The target is a group 1 truncated hemoglobin from Alphaproteobacteria, possibly one domain of the full protein: MTKWFSLCAVIIALGFSTPGQAETLYDKIGGQAAITQVVTRTLDLSLQDPRIKHTFARSKMDRLAKHISDQVCQLTGGPCIYTGVTMKKAHVGLELTTLHFNALVENLQQAMREANIPTATQNKLLALLAPMHRDVVEK

The starting binder is a nanobody of 117 residues: QVQLQESGGGLVQPGGSLRLSCAASGFTFSSYDMRWYRQAPGEEREFVAFINSRGNSTNYADSVKGRFTISRDNGKNTLYLQMNSLKPEDTAVYFCVATSPSFDNSWGQGTQVTVSS

Folding the sequences together gives this model.
């Protein structure tokens, strides 16, 4: 009798998370440290990539890495706020093509593989970034 | 154009509760991730809570975990913050922040919360 009431009380107290307690993609990636590692490596690969390296010719790479890291942190539900200009304004006049965008995505995928990020987590991040194609690529 | 209006702030004693609301208009609310930030006098703005556009994923600053609950009603275009077990350290202006799918952030004007004995 008393053991049953104690188990019921413990089960109620321990048994259920609220709907608002689900893990974010930010946490699944590994937080700020993992995001910084992936962004930095993506940019390093892109500076060596003949398809897109020229698109960074006028970029301050440490500032760019900071801004991209803040974007990924924000987009994935982390505590950061991106403080740069809109994606459209940031990329106006660069004459970026779908080929440039796809090359950057390939380098991002390579960086995530090197960081041992699970494929399901990689795909979720790529899905969050896909809408930026409209703001980044000039027609 | 994005419009955000916070309400529900006020004076409360330590251990008390408040519920903040943020009424949203001028955009498709259900497409935006939402956040609460706060700023105490002389301090930088501080992250409080995050909720994704569908309402099924959240994050909290360590200082508020277990006391604050973020929620949204996409049918009413309203974001909420339930604040329980309030402490003097929670005294701040609280801001609603909307993030578009293109990463544009829009800020409300803020609502004052004062926790004082």
């Amino acid at each position: 009798m008393t053991k049953w009431f104690s188990l019921c009380a413990v089960i109620i107290a321990l048994g259920f998370s609220t709907p608002g307690q689900a893990e974010t993609l930010y946490d699944k990636i590994g937080g700020q440290a993992a995001i910084t590692q992936v962004v930095t490596r993506t940019l390093d690969l892109s500076l060596q990539d003949p398809r897109i390296k020229h698109t960074f010719a006028r970029s301050k790479m440490d500032r760019l890495a900071k801004h991209i890291s803040d974007q990924v942190c924000q987009l994935t539900g982390g505590p950061c706020i991106y403080t740069g200009v809109t994606m459209k304004k940031a990329h106006v006049g660069l004459e970026l093509t779908t080929l440039h965008f796809n090359a950057l995505v390939e380098n991002l995928q390579q960086a995530m593989r090197e960081a041992n990020i699970p494929t399901a987590t990689q795909n979720k991040l790529l899905a969050l970034l896909a809408p930026m194609h409209r703001d980044v690529v000039e027609k | 154009q994005v419009q955000l209006q916070e309400s529900g702030g006020g004076l409360v004693q330590p251990g008390g509760s408040l519920r903040l609301s943020c009424a949203a208009s001028g955009f498709t609310f259900s497409s935006y991730d939402m956040r609460w930030y706060r700023q105490a006098p002389g301090e930088e703005r501080e992250f409080v809570a995050f909720i994704n556009s569908r309402g099924n994923s959240t994050n909290y600053a360590d200082s508020v975990k277990g006391r604050f609950t973020i929620s949204r009603d996409n049918g009413k275009n309203t974001l909420y913050l339930q604040m329980n077990s309030l402490k003097p350290e929670d005294t701040a202006v609280y801001f609603c922040v909307a993030t578009s799918p293109s990463f544009d952030n829009s800020w409300g004007q803020g609502t004052q919360v004062t926790v004082s004995s």

The site combines helical and loop residues of the target. Helices supply Y26, D27, Q71, C73 to L75, M87, L128 and M132, while loops supply G20 to T24 and G77 to Y82. Numbering runs sequentially along each chain, with no antibody scheme. All structures and binding effects described here are calculated, not observed in experiments.

Every edit is to the binder, and each mutant is made from, and compared with, the best design so far. At first that is the starting nanobody, which the calculation cannot place reliably on the target.

The first mutant is S57P, in CDR2, where the serine has no contacts that can be trusted. The edit is predicted to be neutral. Proline restricts the backbone, but the binder's placement remains uncertain, and the serine stays.

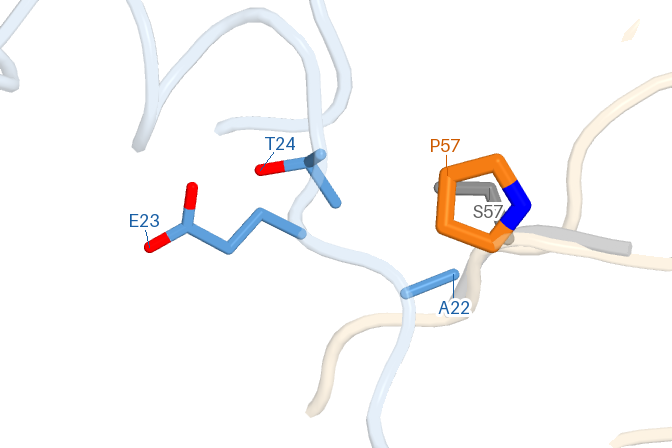
S57P near target A22, E23 and T24, with the old side chain gray, the new one orange and target residues blue. These views use one predicted model apiece and draw its polar contacts as dashes; a bond that most other predictions lack is treated as absent in the text.

N105Y replaces a small amide in CDR3 with an aromatic ring, again without known partners for the old residue. This mutant is a poorer predicted binder and is dropped. It has no dependable pose either, so contacts cannot explain the decline.

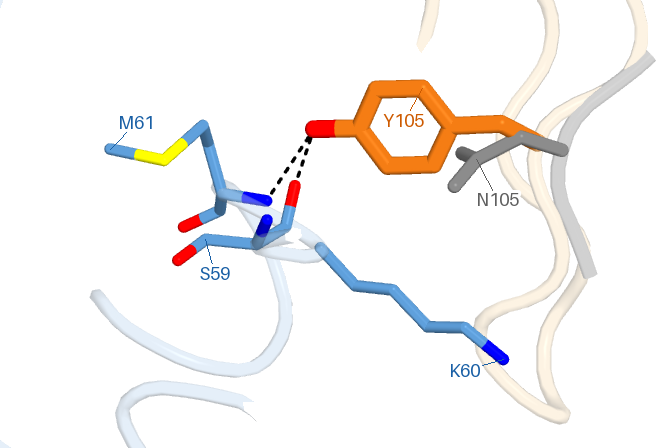
N105Y near target S59, K60 and M61, with the old binder superimposed on the new pose.

P101Y removes a CDR3 proline, likewise without assignable contacts. The calculation strongly favors the mutant, which becomes the best design so far. The binder now has a credible pose, with Y101 resting against target P131 and hydrogen bonding to target R134. The longer side chain may supply an anchor, or losing proline may free the loop to fit the surface.

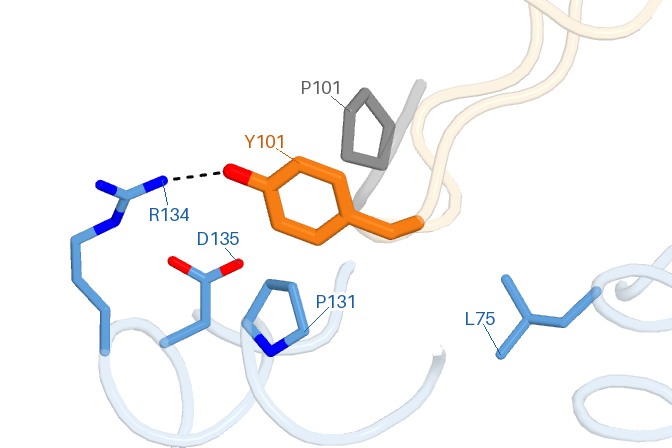
P101Y with target L75, P131, R134 and D135.

N52S/N56D/N59H changes three asparagines in CDR2. N52 has no lasting contact, and N56 makes a main-chain hydrogen bond with target A22. N59 lies against target T24 and hydrogen bonds to the backbone of target G77.

The combination is predicted to bind better, and all three edits are carried forward. S52 still has no regular partner, and D56 only brushes A22. H59 now packs against target Y26 and hydrogen bonds to target D27, while binder S57 settles against T24. A polar ring suits an aromatic residue beside an acid, so histidine is a plausible contributor, though this mutant cannot separate the edits.

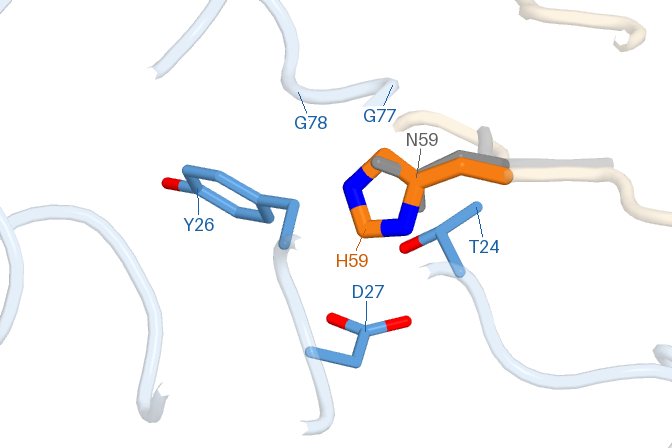
N59H with target T24, Y26, D27, G77 and G78.

In R35F/S57A/H59N, the CDR1 arginine being replaced hydrogen bonds to the backbone of target Q74 and G78 and leans on target Q74 and I81. S57 touches target T24, and H59 holds target Y26 and D27.

These edits together are expected to hurt, and none is kept. F35 packs against target Q74 and G77, but its side chain cannot form hydrogen bonds. A57 touches target A22 and T24, and N59 returns to the backbone of G77. Binder Y37 also loses a hydrogen bond to the backbone of target P79, and binder T99 leaves Q74. The loss of polar anchors is a likely cause, but no single edit can be blamed.

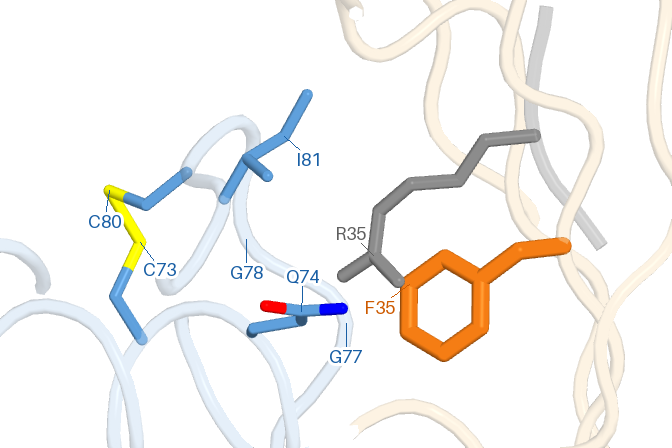
R35F with target C73, Q74, G77, G78, C80 and I81.

S102M lengthens a CDR3 residue that grazes target T86, M87 and D135. The calculation is indifferent to it, and S102 remains. Methionine only skims D135, apparently finding no hydrophobic surface to bury itself against.

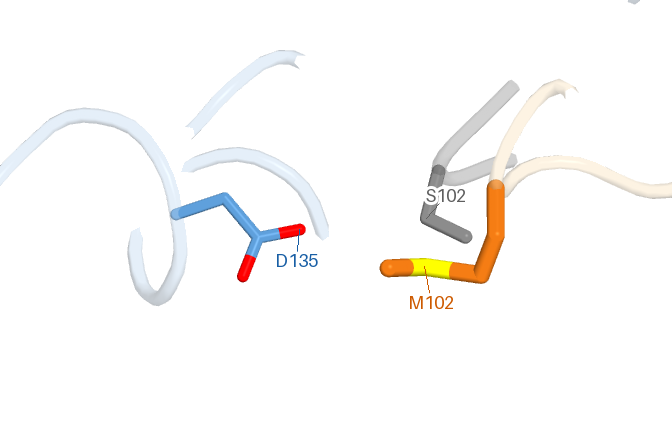
S102M beside target D135.

Y101K returns to the CDR3 tyrosine, which in the best design so far rests on target P131. The edit is predicted to be beneficial and is adopted. K101 packs against target L75 instead. Lysine has a flexible hydrocarbon stem that can lie on a leucine while its charged tip stays in water, which may fit here better than a rigid ring. The earlier gain at this position evidently does not require an aromatic residue.

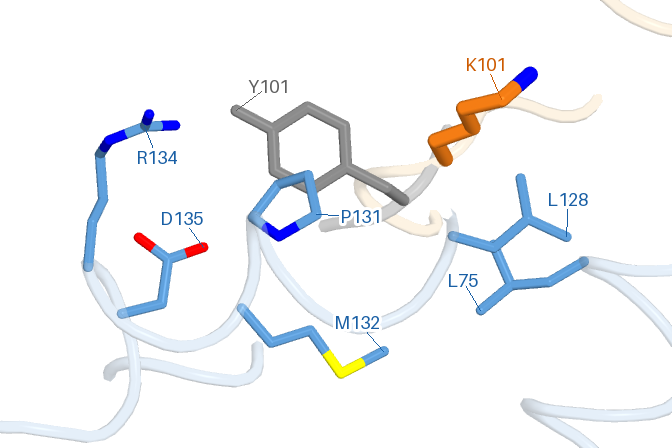
Y101K with target L75, L128, P131, M132, R134 and D135.

S31L/Y32R/R54K alters two CDR1 residues and one in CDR2, none in sustained contact with the target. The mutant is predicted to bind about as well as before and is not retained. The new side chains find no partners either, which probably explains the lack of effect.

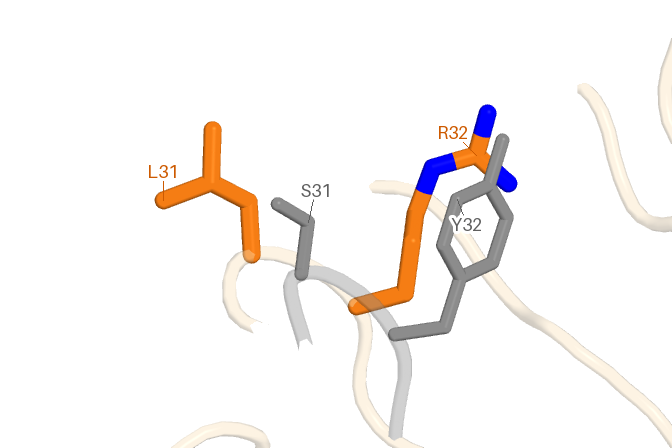
S31L and Y32R, with no target residue near enough to draw.

R54K is then tested alone, at a position where arginine does not engage the target. The predicted effect is neutral, so R54 stays. Lysine preserves the positive charge and is equally uninvolved in the interface.

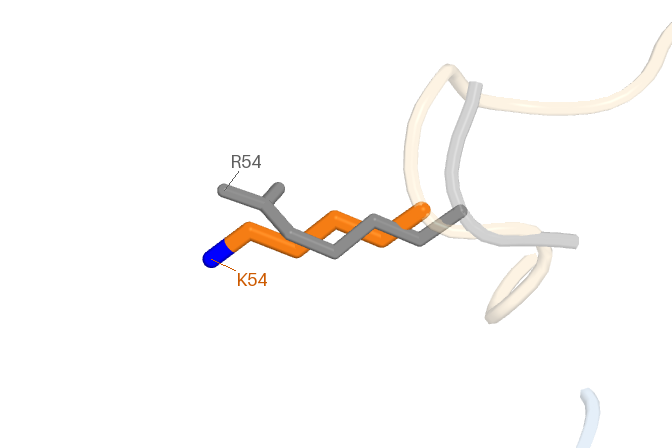
R54K, with no target residue within drawing range.

S31L/R54K/D104E combines two of those edits with a longer acid in CDR3, where D104 also lacks a stable contact. The set is expected neither to help nor to hurt, and is left behind. L31 and K54 remain unengaged, and E104 just reaches target T86, seemingly too lightly to matter.

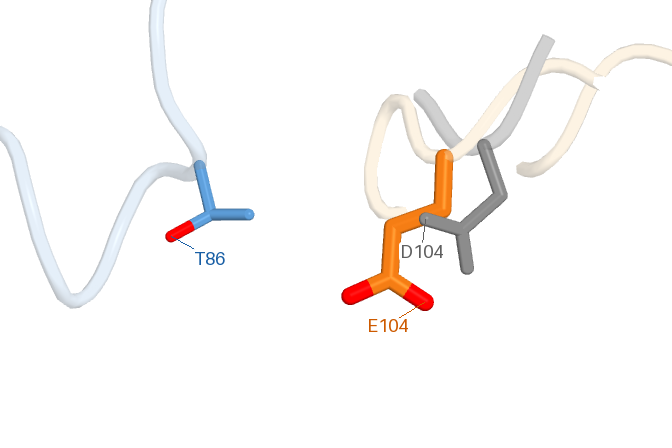
D104E beside target T86.

F50L/T58Q/N105Y spans CDR2 and CDR3. F50 lies on target T24 and G77, and T58 makes a main-chain hydrogen bond with target A22. N105 now has defined partners: it hydrogen bonds to target Q74 and the backbone of target Y82, and packs against target I81.

The calculation strongly disfavors this mutant, and it is discarded. No reliable pose survives. Leucine offers less flat surface than phenylalanine, and tyrosine may be too bulky to reproduce the amide's bonds. N105Y is also unfavorable alone in the starting design, but its share of the loss here is unknown.

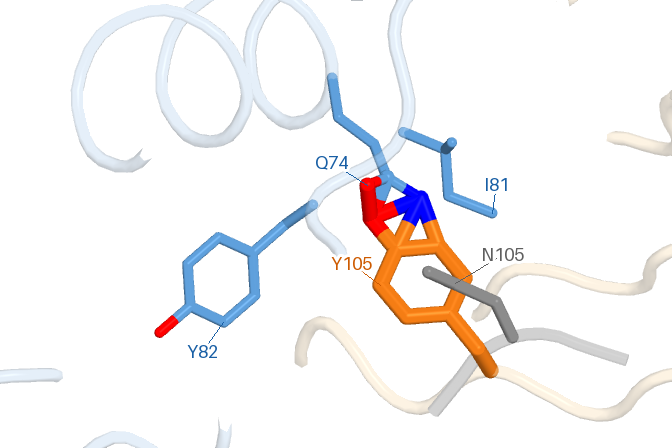
N105Y with target Q74, I81 and Y82.

Y32R by itself replaces a CDR1 tyrosine that has no persistent contact. Predicted binding is essentially unchanged, and Y32 is kept. The arginine gains no partner, suggesting that this position lies outside the interface.

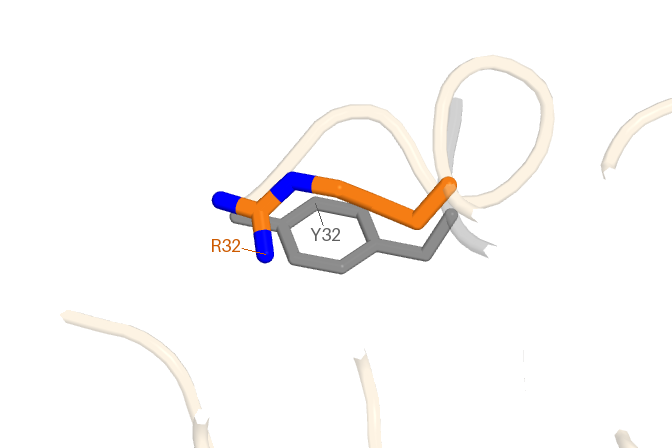
Y32R, with no target residue close enough to show.

R35Y changes only the arginine that bonds to the backbone of target Q74 and G78 and packs against Q74 and I81. The mutant is a much poorer predicted binder, so R35 stays.

Tyrosine keeps the hydrogen bonds and the I81 contact, but no longer packs against Q74. Binder T58 trades its bond with target A22 for one with target Q21, and binder W107 meets I81. These changes do not fully explain so large a loss. A flexible, positively charged donor may suit the target's backbone carbonyls better than either ring tried here, and a ring may also shift the binder.

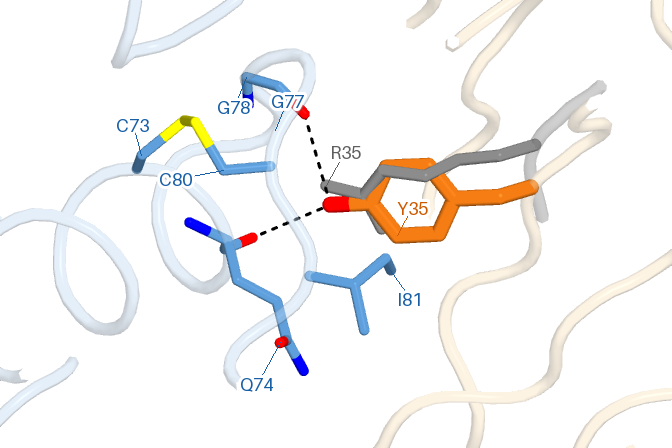
R35Y with target C73, Q74, G77, G78, C80 and I81.

H59I puts a branched hydrocarbon in place of the histidine that packs against target Y26 and bonds to target D27. It is predicted to be strongly deleterious and is not adopted. I59 touches target T24 instead, while binder S57 loses T24 and binder T58 loses its bond to target A22. Neither isoleucine nor asparagine engages Y26 and D27, so histidine's pairing of a ring with hydrogen bonding probably helps hold this stretch of CDR2 in place.

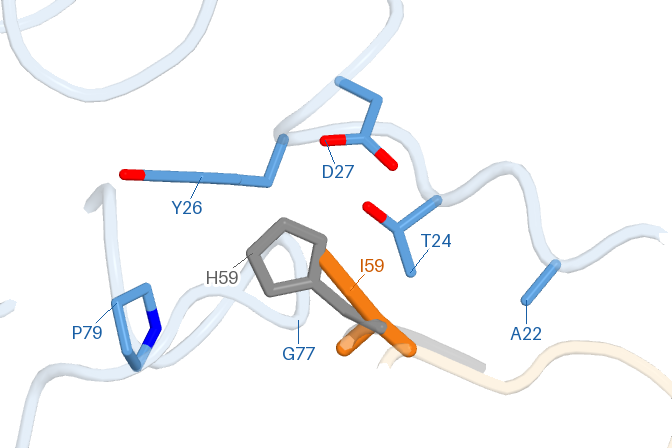
H59I with target A22, T24, Y26, D27, G77 and P79.

D56N/K101Y/F103L reverses two earlier edits and shrinks a CDR3 side chain. In the best design so far, D56 makes a main-chain hydrogen bond with target A22, and K101 lies on target L75. F103 nestles among target Q71, Q74, L75, Y82, M87 and M132.

This mutant is predicted to bind far worse and is set aside. N56 keeps the main-chain bond, but Y101 only brushes target L75, L128 and M132. L103 retains Q71, L75 and Y82 while losing Q74 and both methionines. Binder W107 gains target I81, but binder S57 and T58 lose their contacts with target T24 and A22. An underfilled pocket at binder position 103 is a reasonable explanation, although the return to tyrosine may contribute too.

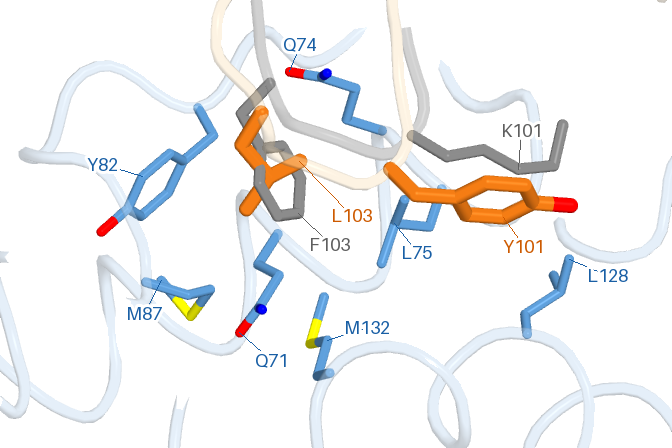
F103L and K101Y with target Q71, Q74, L75, Y82, M87, L128 and M132.

The best design overall carries N52S/N56D/N59H/P101K: QVQLQESGGGLVQPGGSLRLSCAASGFTFSSYDMRWYRQAPGEEREFVAFISSRGDSTHYADSVKGRFTISRDNGKNTLYLQMNSLKPEDTAVYFCVATSKSFDNSWGQGTQVTVSS

It is predicted to bind far better than the starting nanobody, with moderate confidence in the modelled interface.

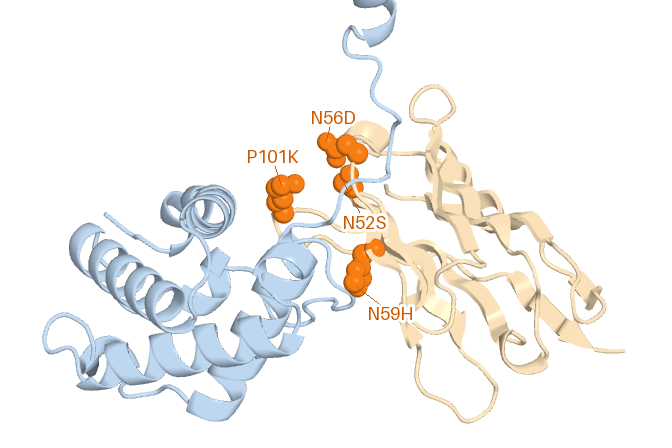
The final complex, with the target pale blue, the binder pale orange and side chains that differ from the start as orange spheres.

For this target, the predictions favor a long, flexible hydrogen-bond donor at binder position 35, where arginine meets the backbone of target Q74 and G78. At binder position 59 they favor histidine, a polar ring against target Y26 and D27. At binder position 101, lysine lying on target L75 is preferred to tyrosine, and tyrosine to proline. The evidence is less direct for a large aromatic at binder position 103, filling the pocket around target L75, Y82, M87 and M132, and for a small amide at binder position 105, bridging target Q74 and Y82.

Other contacts support these in the model. Binder Y37 and F47 meet target P79, binder F50 and S57 cover target T24, and binder T99 and S100 engage target Q74. The main chain at binder positions 56 and 58 pairs with target A22.

The calculations argue against aromatic rings at binder positions 35 and 105, isoleucine at 59, proline at 101 and, more tentatively, smaller side chains at 50 and 103. The edits tried at binder positions 31, 32, 54, 102 and 104, which make little or no contact, bring no predicted gain.